Client: My target is an N-acetyltransferase from Deinococcaceae, and my binder is a 63-residue minibinder.

Target: MSELHPVLTGEKVILARLRREDIPELARRFANLELTTYLGAYGGAFSLQDEEAYFESIAKSSAEGVTFGIYERESGSLIGGTDLRSIHHRHGTAELGISIHNPEYWGGGYGSEATGLLVEYGMFFLGLHNIQLNVFSYNVRGIRAYEKVGFREIGRRRGAVRLGAERFDTVMMDITADEVDTSRMRALVKLLE

Starting binder: SEEEIEEIKEELKELVKAAAKFVKKNGGRQVVAELISFVIDHFIKNEEDREELYDLFLELLNS

Structure prediction before any mutation:
Amino acid sequence: MSELHPVLTGEKVILARLRREDIPELARRFANLELTTYLGAYGGAFSLQDEEAYFESIAKSSAEGVTFGIYERESGSLIGGTDLRSIHHRHGTAELGISIHNPEYWGGGYGSEATGLLVEYGMFFLGLHNIQLNVFSYNVRGIRAYEKVGFREIGRRRGAVRLGAERFDTVMMDITADEVDTSRMRALVKLLE
Amino acid sequence: SEEEIEEIKEELKELVKAAAKFVKKNGGRQVVAELISFVIDHFIKNEEDREELYDLFLELLNS
């Protein structure tokens, strides 16, 4: 396995560019069903039609954005991905996406640390002022993780998510640059001088 | 290089095939779709090439 080239290092995770060998490694994990318990139980929210619409929307979106793999620091294992997308440079706004694909790493602070690092990166290096995300209301763990980072709920699209006979909200949350401590990024810049 | 990009595209096709087989057996469509799109977008900047890979995933799910 090639070595990681970290962009952002936390206590538990490293954000780094994906490596080419991550592709066949993920393929092996799918083939060996290493992700089965979580993905089967959790990710059944989309119908086939929903996935077609999802892919059509992202296939047409701009590739403008920043993406990182989330790696567990001690093992170097890829455990998820995160991005900033829909960046509006004049207004300094973006949307944040994050997924921890390995359920072993849910609830241990890995997602919140990765989110926090990306927020710091966006505010400091990209000059963003406001970062927004959406989260389904049934994803209580995700909402708590975002709140721990400093995100605040700003509204809901009520009943916008359907799961069988039940409906849930799309919860909108954001964070602004004045709420984010970027001292870690400033220290990183001084190290590169 | 163009040769390296074509090799990466072939590796991504294998990832897509494995992911589709996983979804058909186990579910997890949203999370798997997000994961593979994240990986594809990272390595493939050409929009038409990305659409080809996304279409392959959807095609395999429909088969």

What is the site like?

Consultant: The binder's three helices cover a nonpolar stretch including target Ile23, Leu26 and Phe30, with Arg20 at its edge. They also reach the strands around target Gly81 and the helix bearing target Phe55. Every structure and binding effect here is computed, a judgement of a predicted interface rather than a measurement.

Client: Does A18S with Y54K make the binder stick better?

Consultant: No, predicted binding is worse. In the parent, meaning the best design so far, binder Ala18 rests on target Ala27, and binder Tyr54 lies against target Phe55, Ile58 and Ala59. The mutant cannot be placed reliably. Making both nonpolar contacts more polar may be responsible, but the substitutions cannot be judged separately.

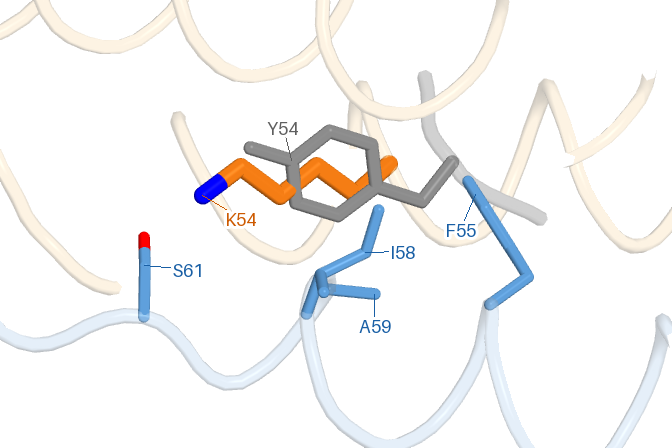
Y54K is shown with the old side chain gray, the new one orange, and target Phe55, Ile58, Ala59 and Ser61 blue. Only one of the repeated predictions is pictured each time, with dashes for its possible hydrogen bonds; a bond that most other predictions lack is treated as absent in the text.

Client: Would the mutant with E7D and F38E outcompete the parent?

Consultant: No, it is expected to lose. Binder Glu7 forms a salt bridge with target Arg20, while binder Phe38 nestles among target Leu18, Thr67, Phe68, Gly81 and Thr82. No dependable arrangement emerges for the mutant. Burying a charge in place of the ring is probably costly, and the shorter aspartate may also reach Arg20 less easily.

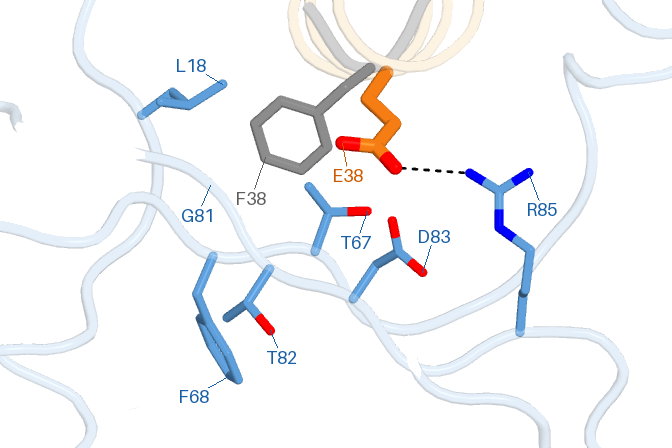
F38E is shown with target Leu18, Thr67, Phe68, Gly81 and Thr82.

Client: How would you characterise F38I with N62R?

Consultant: Greatly improved binding is predicted, and this becomes the parent. Binder Ile38 keeps only target Gly81 and Thr82 from the ring's contacts. Binder Arg62 forms a salt bridge with target Glu52, where asparagine touched target Leu48. Elsewhere, binder Gln30 gains a hydrogen bond to target Tyr138, and binder Val31 trades target Leu39 for His101 and a backbone hydrogen bond to Ser99. A smaller side chain may let helix 2 settle differently, though either substitution could drive the gain.

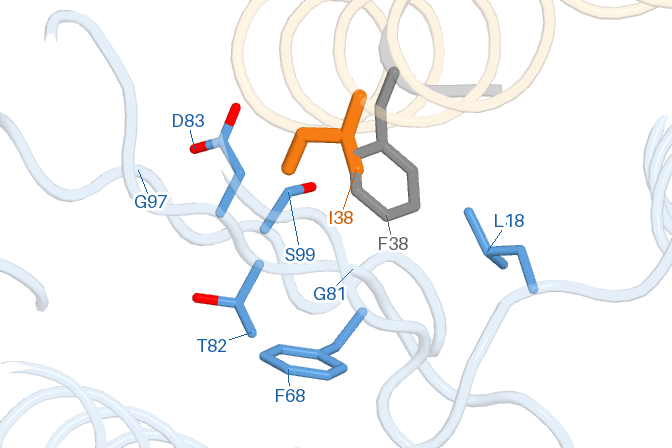
F38I is shown with target Leu18, Phe68, Gly81, Thr82 and Asp83.

Client: Does A19L tighten binding?

Consultant: No, it weakens modelled binding. Binder residue 19 touches target Phe30 either way, but with leucine, binder Leu15 and Val32 lose that ring, and binder Gln30 loses its bond to target Tyr138. The extra bulk seems to displace its neighbours, outweighing a new contact between binder Ile36 and target Phe55.

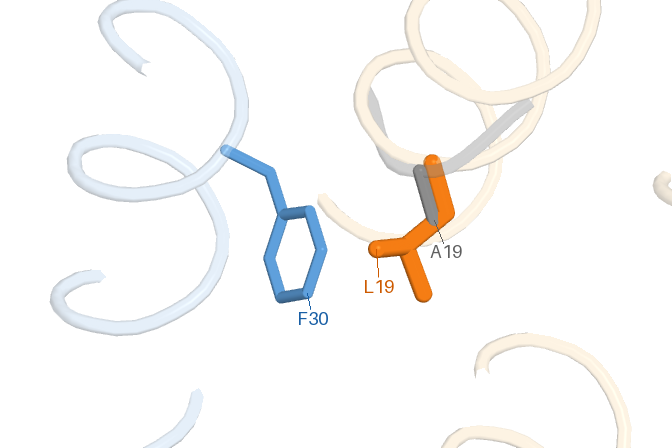
A19L is shown with target Phe30.

Client: Would E34Q beat the parent to the target?

Consultant: Yes, it is predicted to, so it is carried forward. Binder Glu34 lies against target Tyr54 and hydrogen-bonds to it, whereas Gln34 meets target Ser99 on a strand. A neutral amide may be easier to bury there than a carboxylate.

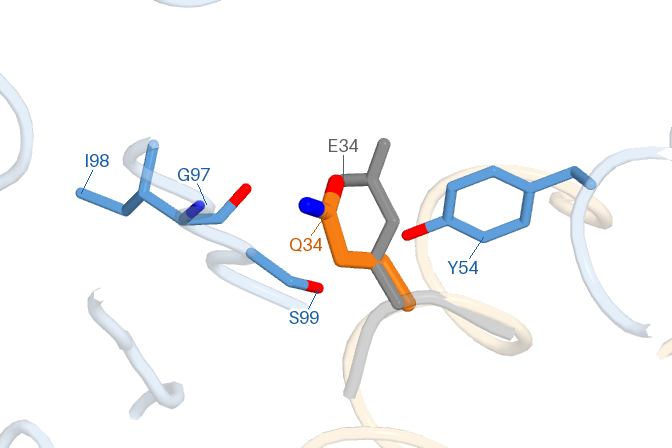
E34Q is shown with target Tyr54, Gly97, Ile98 and Ser99.

Client: What is the binding outcome of L35Y with R50I?

Consultant: Severely impaired, by prediction. Binder Leu35 sits among target Leu26, Phe30, Gly80 and His101. Tyrosine adds hydrogen bonds to His101 and the Gly80 backbone but gives up Phe30, while binder Val31 and Gln34 lose target His101 and Ser99, respectively. That suggests crowding. However, R50I also removes a hydrogen bond to the backbone of target Ala59, so the cause may be shared.

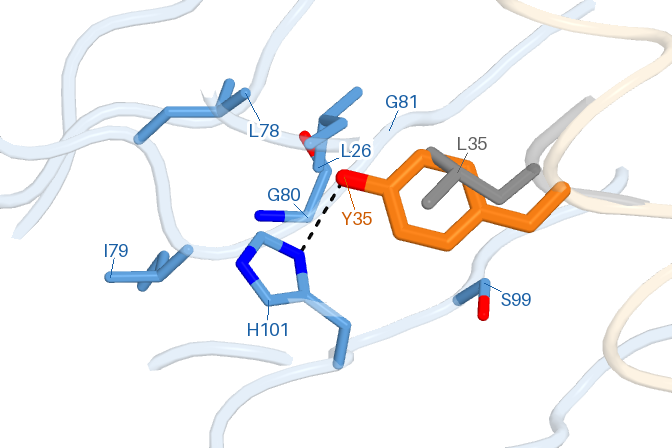
L35Y is shown with target Leu26, Gly80, Gly81, Ser99 and His101.

Client: Do F22Y and F43D help the binder hold on?

Consultant: No, computed binding is far worse, with no trustworthy bound structure. In the parent, binder Phe22 meets target Phe30 and Tyr38, and binder Phe43 covers target Leu18, Arg19, Arg20 and Ile23. A small, charged aspartate probably cannot replace that broad ring, although the added hydroxyl at 22 may hurt too.

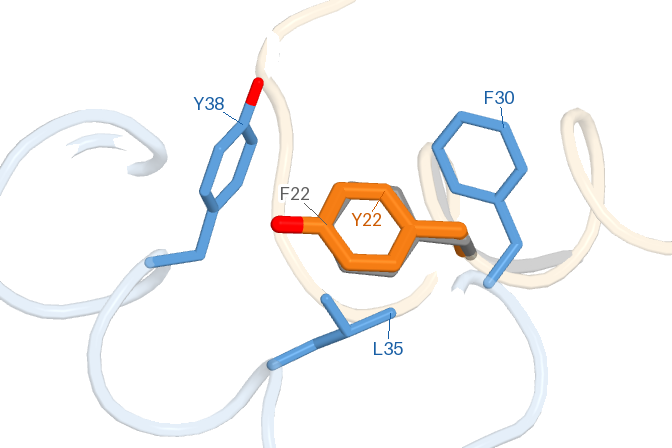
F22Y is overlaid on the parent's pose, with target Phe30, Leu35 and Tyr38.

Client: Would Q30E win against the parent?

Consultant: Plausibly not; the predictions look evenly matched, and the parent stays. Binder Gln30 now touches target Phe136, and glutamate keeps that contact while adding target Phe46. The two side chains have similar shapes, and the charge appears to be tolerated.

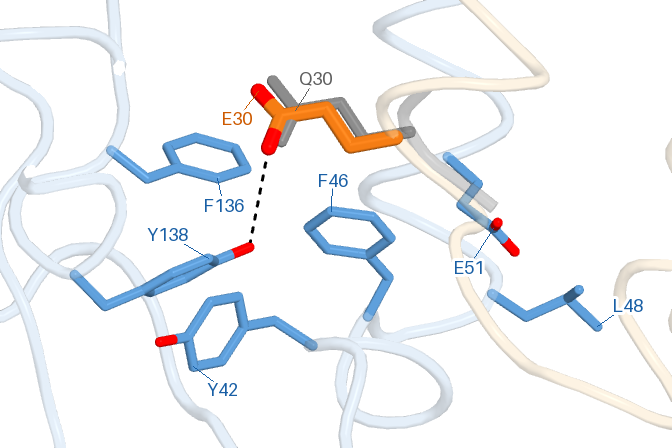
Q30E is shown with target Phe46, Phe136 and Tyr138.

Client: Characterise the effect of E11Y with G28W.

Consultant: Predicted binding is greatly impaired. Binder Tyr11 touches target Ile23 and Pro24 but forfeits glutamate's salt bridge to target Arg20. Binder Gly28, in a loop, only grazes target Tyr38, Tyr42 and Gly43, whereas tryptophan reaches target Leu33, Thr36, Pro103 and Trp106. Added contact need not help: the lost charge pair, a strained loop or both may outweigh it.

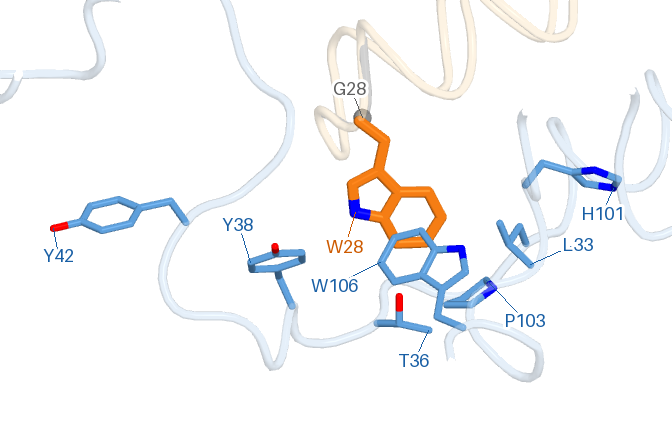
G28W is shown with target Leu33, Thr36, Pro103 and Trp106.

Client: Does G28S alone make it stick better?

Consultant: No, binding is expected to worsen. Binder Ser28 just brushes target Gly44, and glycine's contacts were equally faint, so contacts explain little. The loop may need backbone angles that glycine adopts most easily, which would also fit the tryptophan mutant.

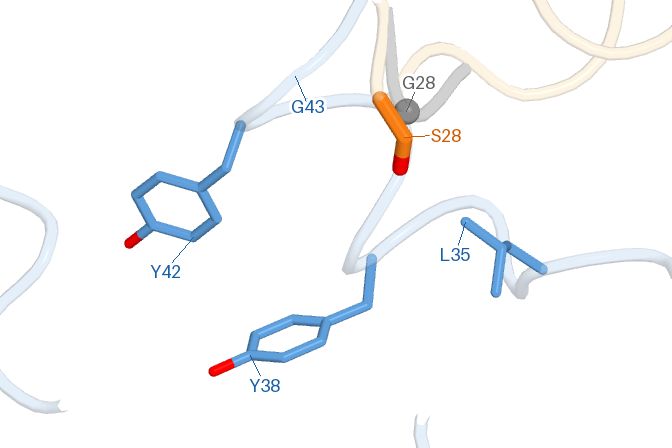
G28S is shown with target Leu35, Tyr38, Tyr42 and Gly43.

Client: Would F43L outcompete the parent?

Consultant: No, it is predicted to lose heavily, and its placement is uncertain. Leucine is still hydrophobic, but it probably cannot span the target surface from Leu18 to Ile23 as the flat ring of binder Phe43 does.

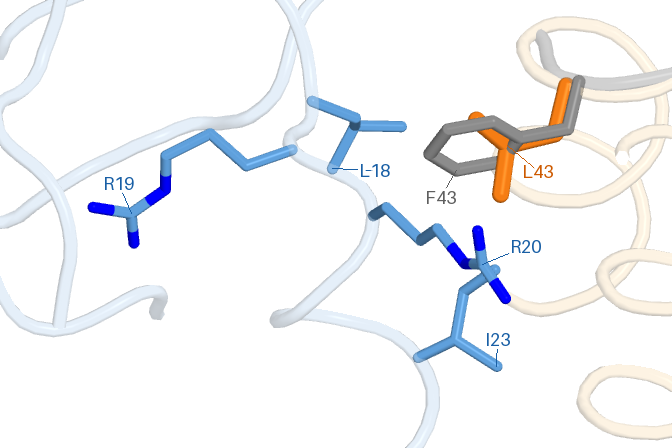
F43L is overlaid on the parent's pose, with target Leu18, Arg19, Arg20 and Ile23.

Client: How does binding fare with R50Y and Y54E?

Consultant: It is impaired in the prediction. Binder Arg50 touches target Ala63 and bonds to the backbone of target Ala59, while tyrosine finds no lasting partner. Binder Glu54 keeps target Phe55 but loses Ala59, and sets a charge against a nonpolar ring. Either change could account for the decline.

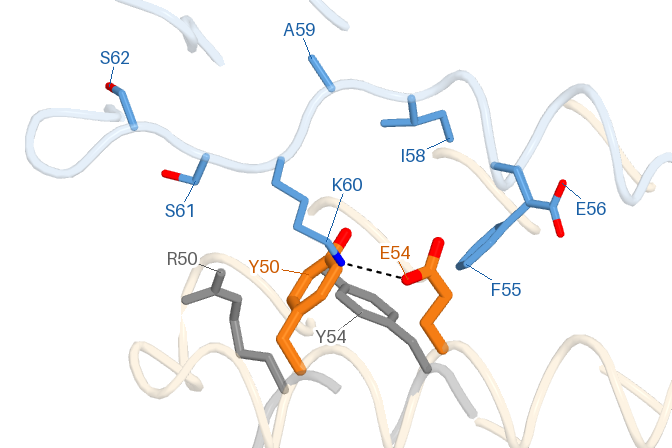
Y54E and R50Y are shown with target Phe55, Ile58, Ala59 and Lys60.

Client: Does F43I improve the grip?

Consultant: No, modelled binding is much worse, again without a reliable bound arrangement. Like leucine, branched isoleucine seems unable to reproduce the fit of binder Phe43 against target Leu18, Arg19, Arg20 and Ile23.

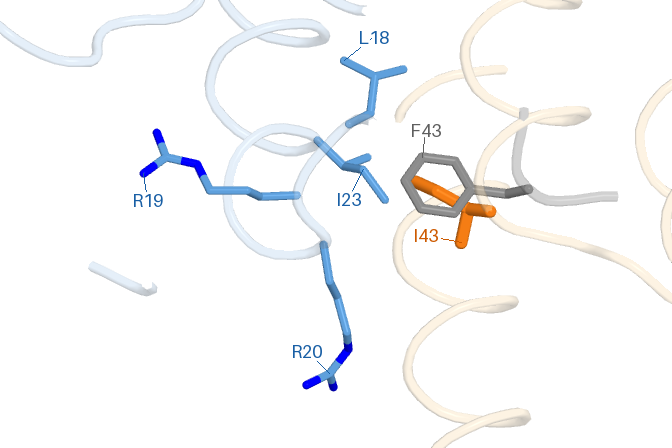
F43I is shown with target Leu18, Arg19, Arg20 and Ile23.

Client: Would the mutant with R29L and Y54M displace the parent?

Consultant: Yes, it is expected to, and it becomes the parent. Binder Leu29 still touches target Glu51, without arginine's salt bridge to it or its contact with target Leu48. Binder Met54 keeps target Phe55 and loses Ala59, just as glutamate did, which suggests that nonpolar character matters there. The contacts alone do not explain the gain, and neither substitution is tested singly.

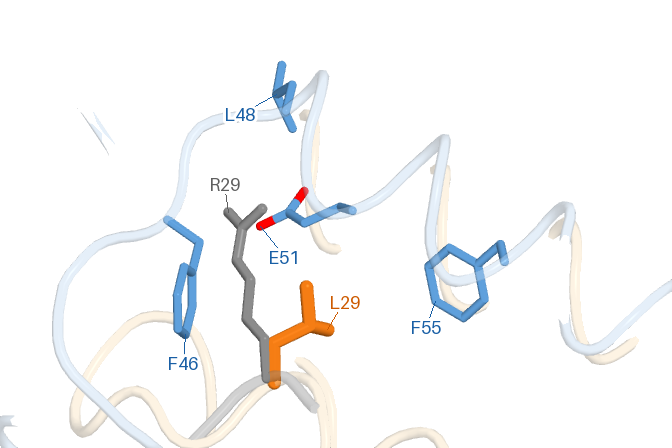
R29L is shown with target Phe46, Leu48, Glu51 and Phe55.

Client: How would you describe the outcome of E11R?

Consultant: Sharply impaired binding is predicted. Binder Glu11 pairs with target Arg20, whereas arginine loses that salt bridge and leans on target Ile23. Tyrosine lost the same pairing, so the negative charge probably matters, and arginine may add repulsion.

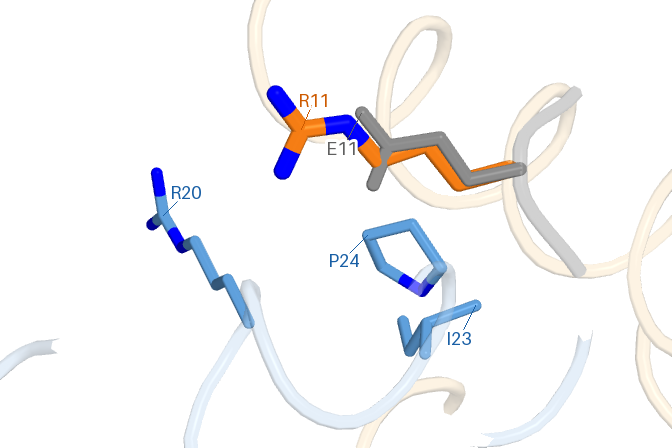
E11R is shown with target Arg20, Ile23 and Pro24.

Client: Which design comes out best overall?

Consultant: The one carrying R29L, E34Q, F38I, Y54M and N62R. It is predicted to bind far better than the start, with a confidently modelled interface.

Its sequence is: SEEEIEEIKEELKELVKAAAKFVKKNGGLQVVAQLISIVIDHFIKNEEDREELMDLFLELLRS

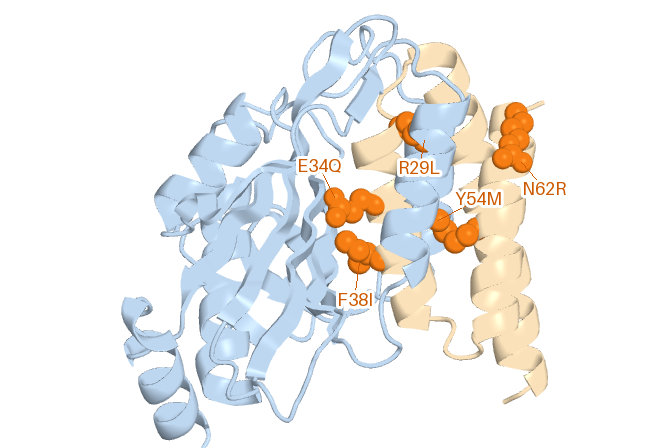
The whole final complex is shown with the target pale blue, the binder pale orange, and side chains that differ from the start as orange spheres.

Client: So what does this target want from a binder?

Consultant: The predictions favor a closely fitted nonpolar core with complementary charges around it. Binder Phe43 covers target Leu18 and Ile23, beside binder His42, which hydrogen-bonds to target Thr67 and the Leu18 backbone. Binder Leu15, Ala19, Phe22, Val32 and Leu35 surround target Phe30, while binder Met54, Phe57 and Leu58 cover target Phe55. Binder glutamates, notably Glu11, pair with target Arg20.

On the binder, single substitutions support phenylalanine at 43, an acid at 11, a small residue at 19, glycine at 28 and neutral glutamine at 34, while 30 accepts glutamine or glutamate. Ile38 with Arg62, and Leu29 with Met54, are favored only as pairs.

The predictions argue against aliphatic replacements at binder position 43, a positive charge at 11, and added bulk at 19 or 28. Less certainly, because other substitutions came along, they also disfavor tyrosine at 35 and charged side chains at 38 or 54.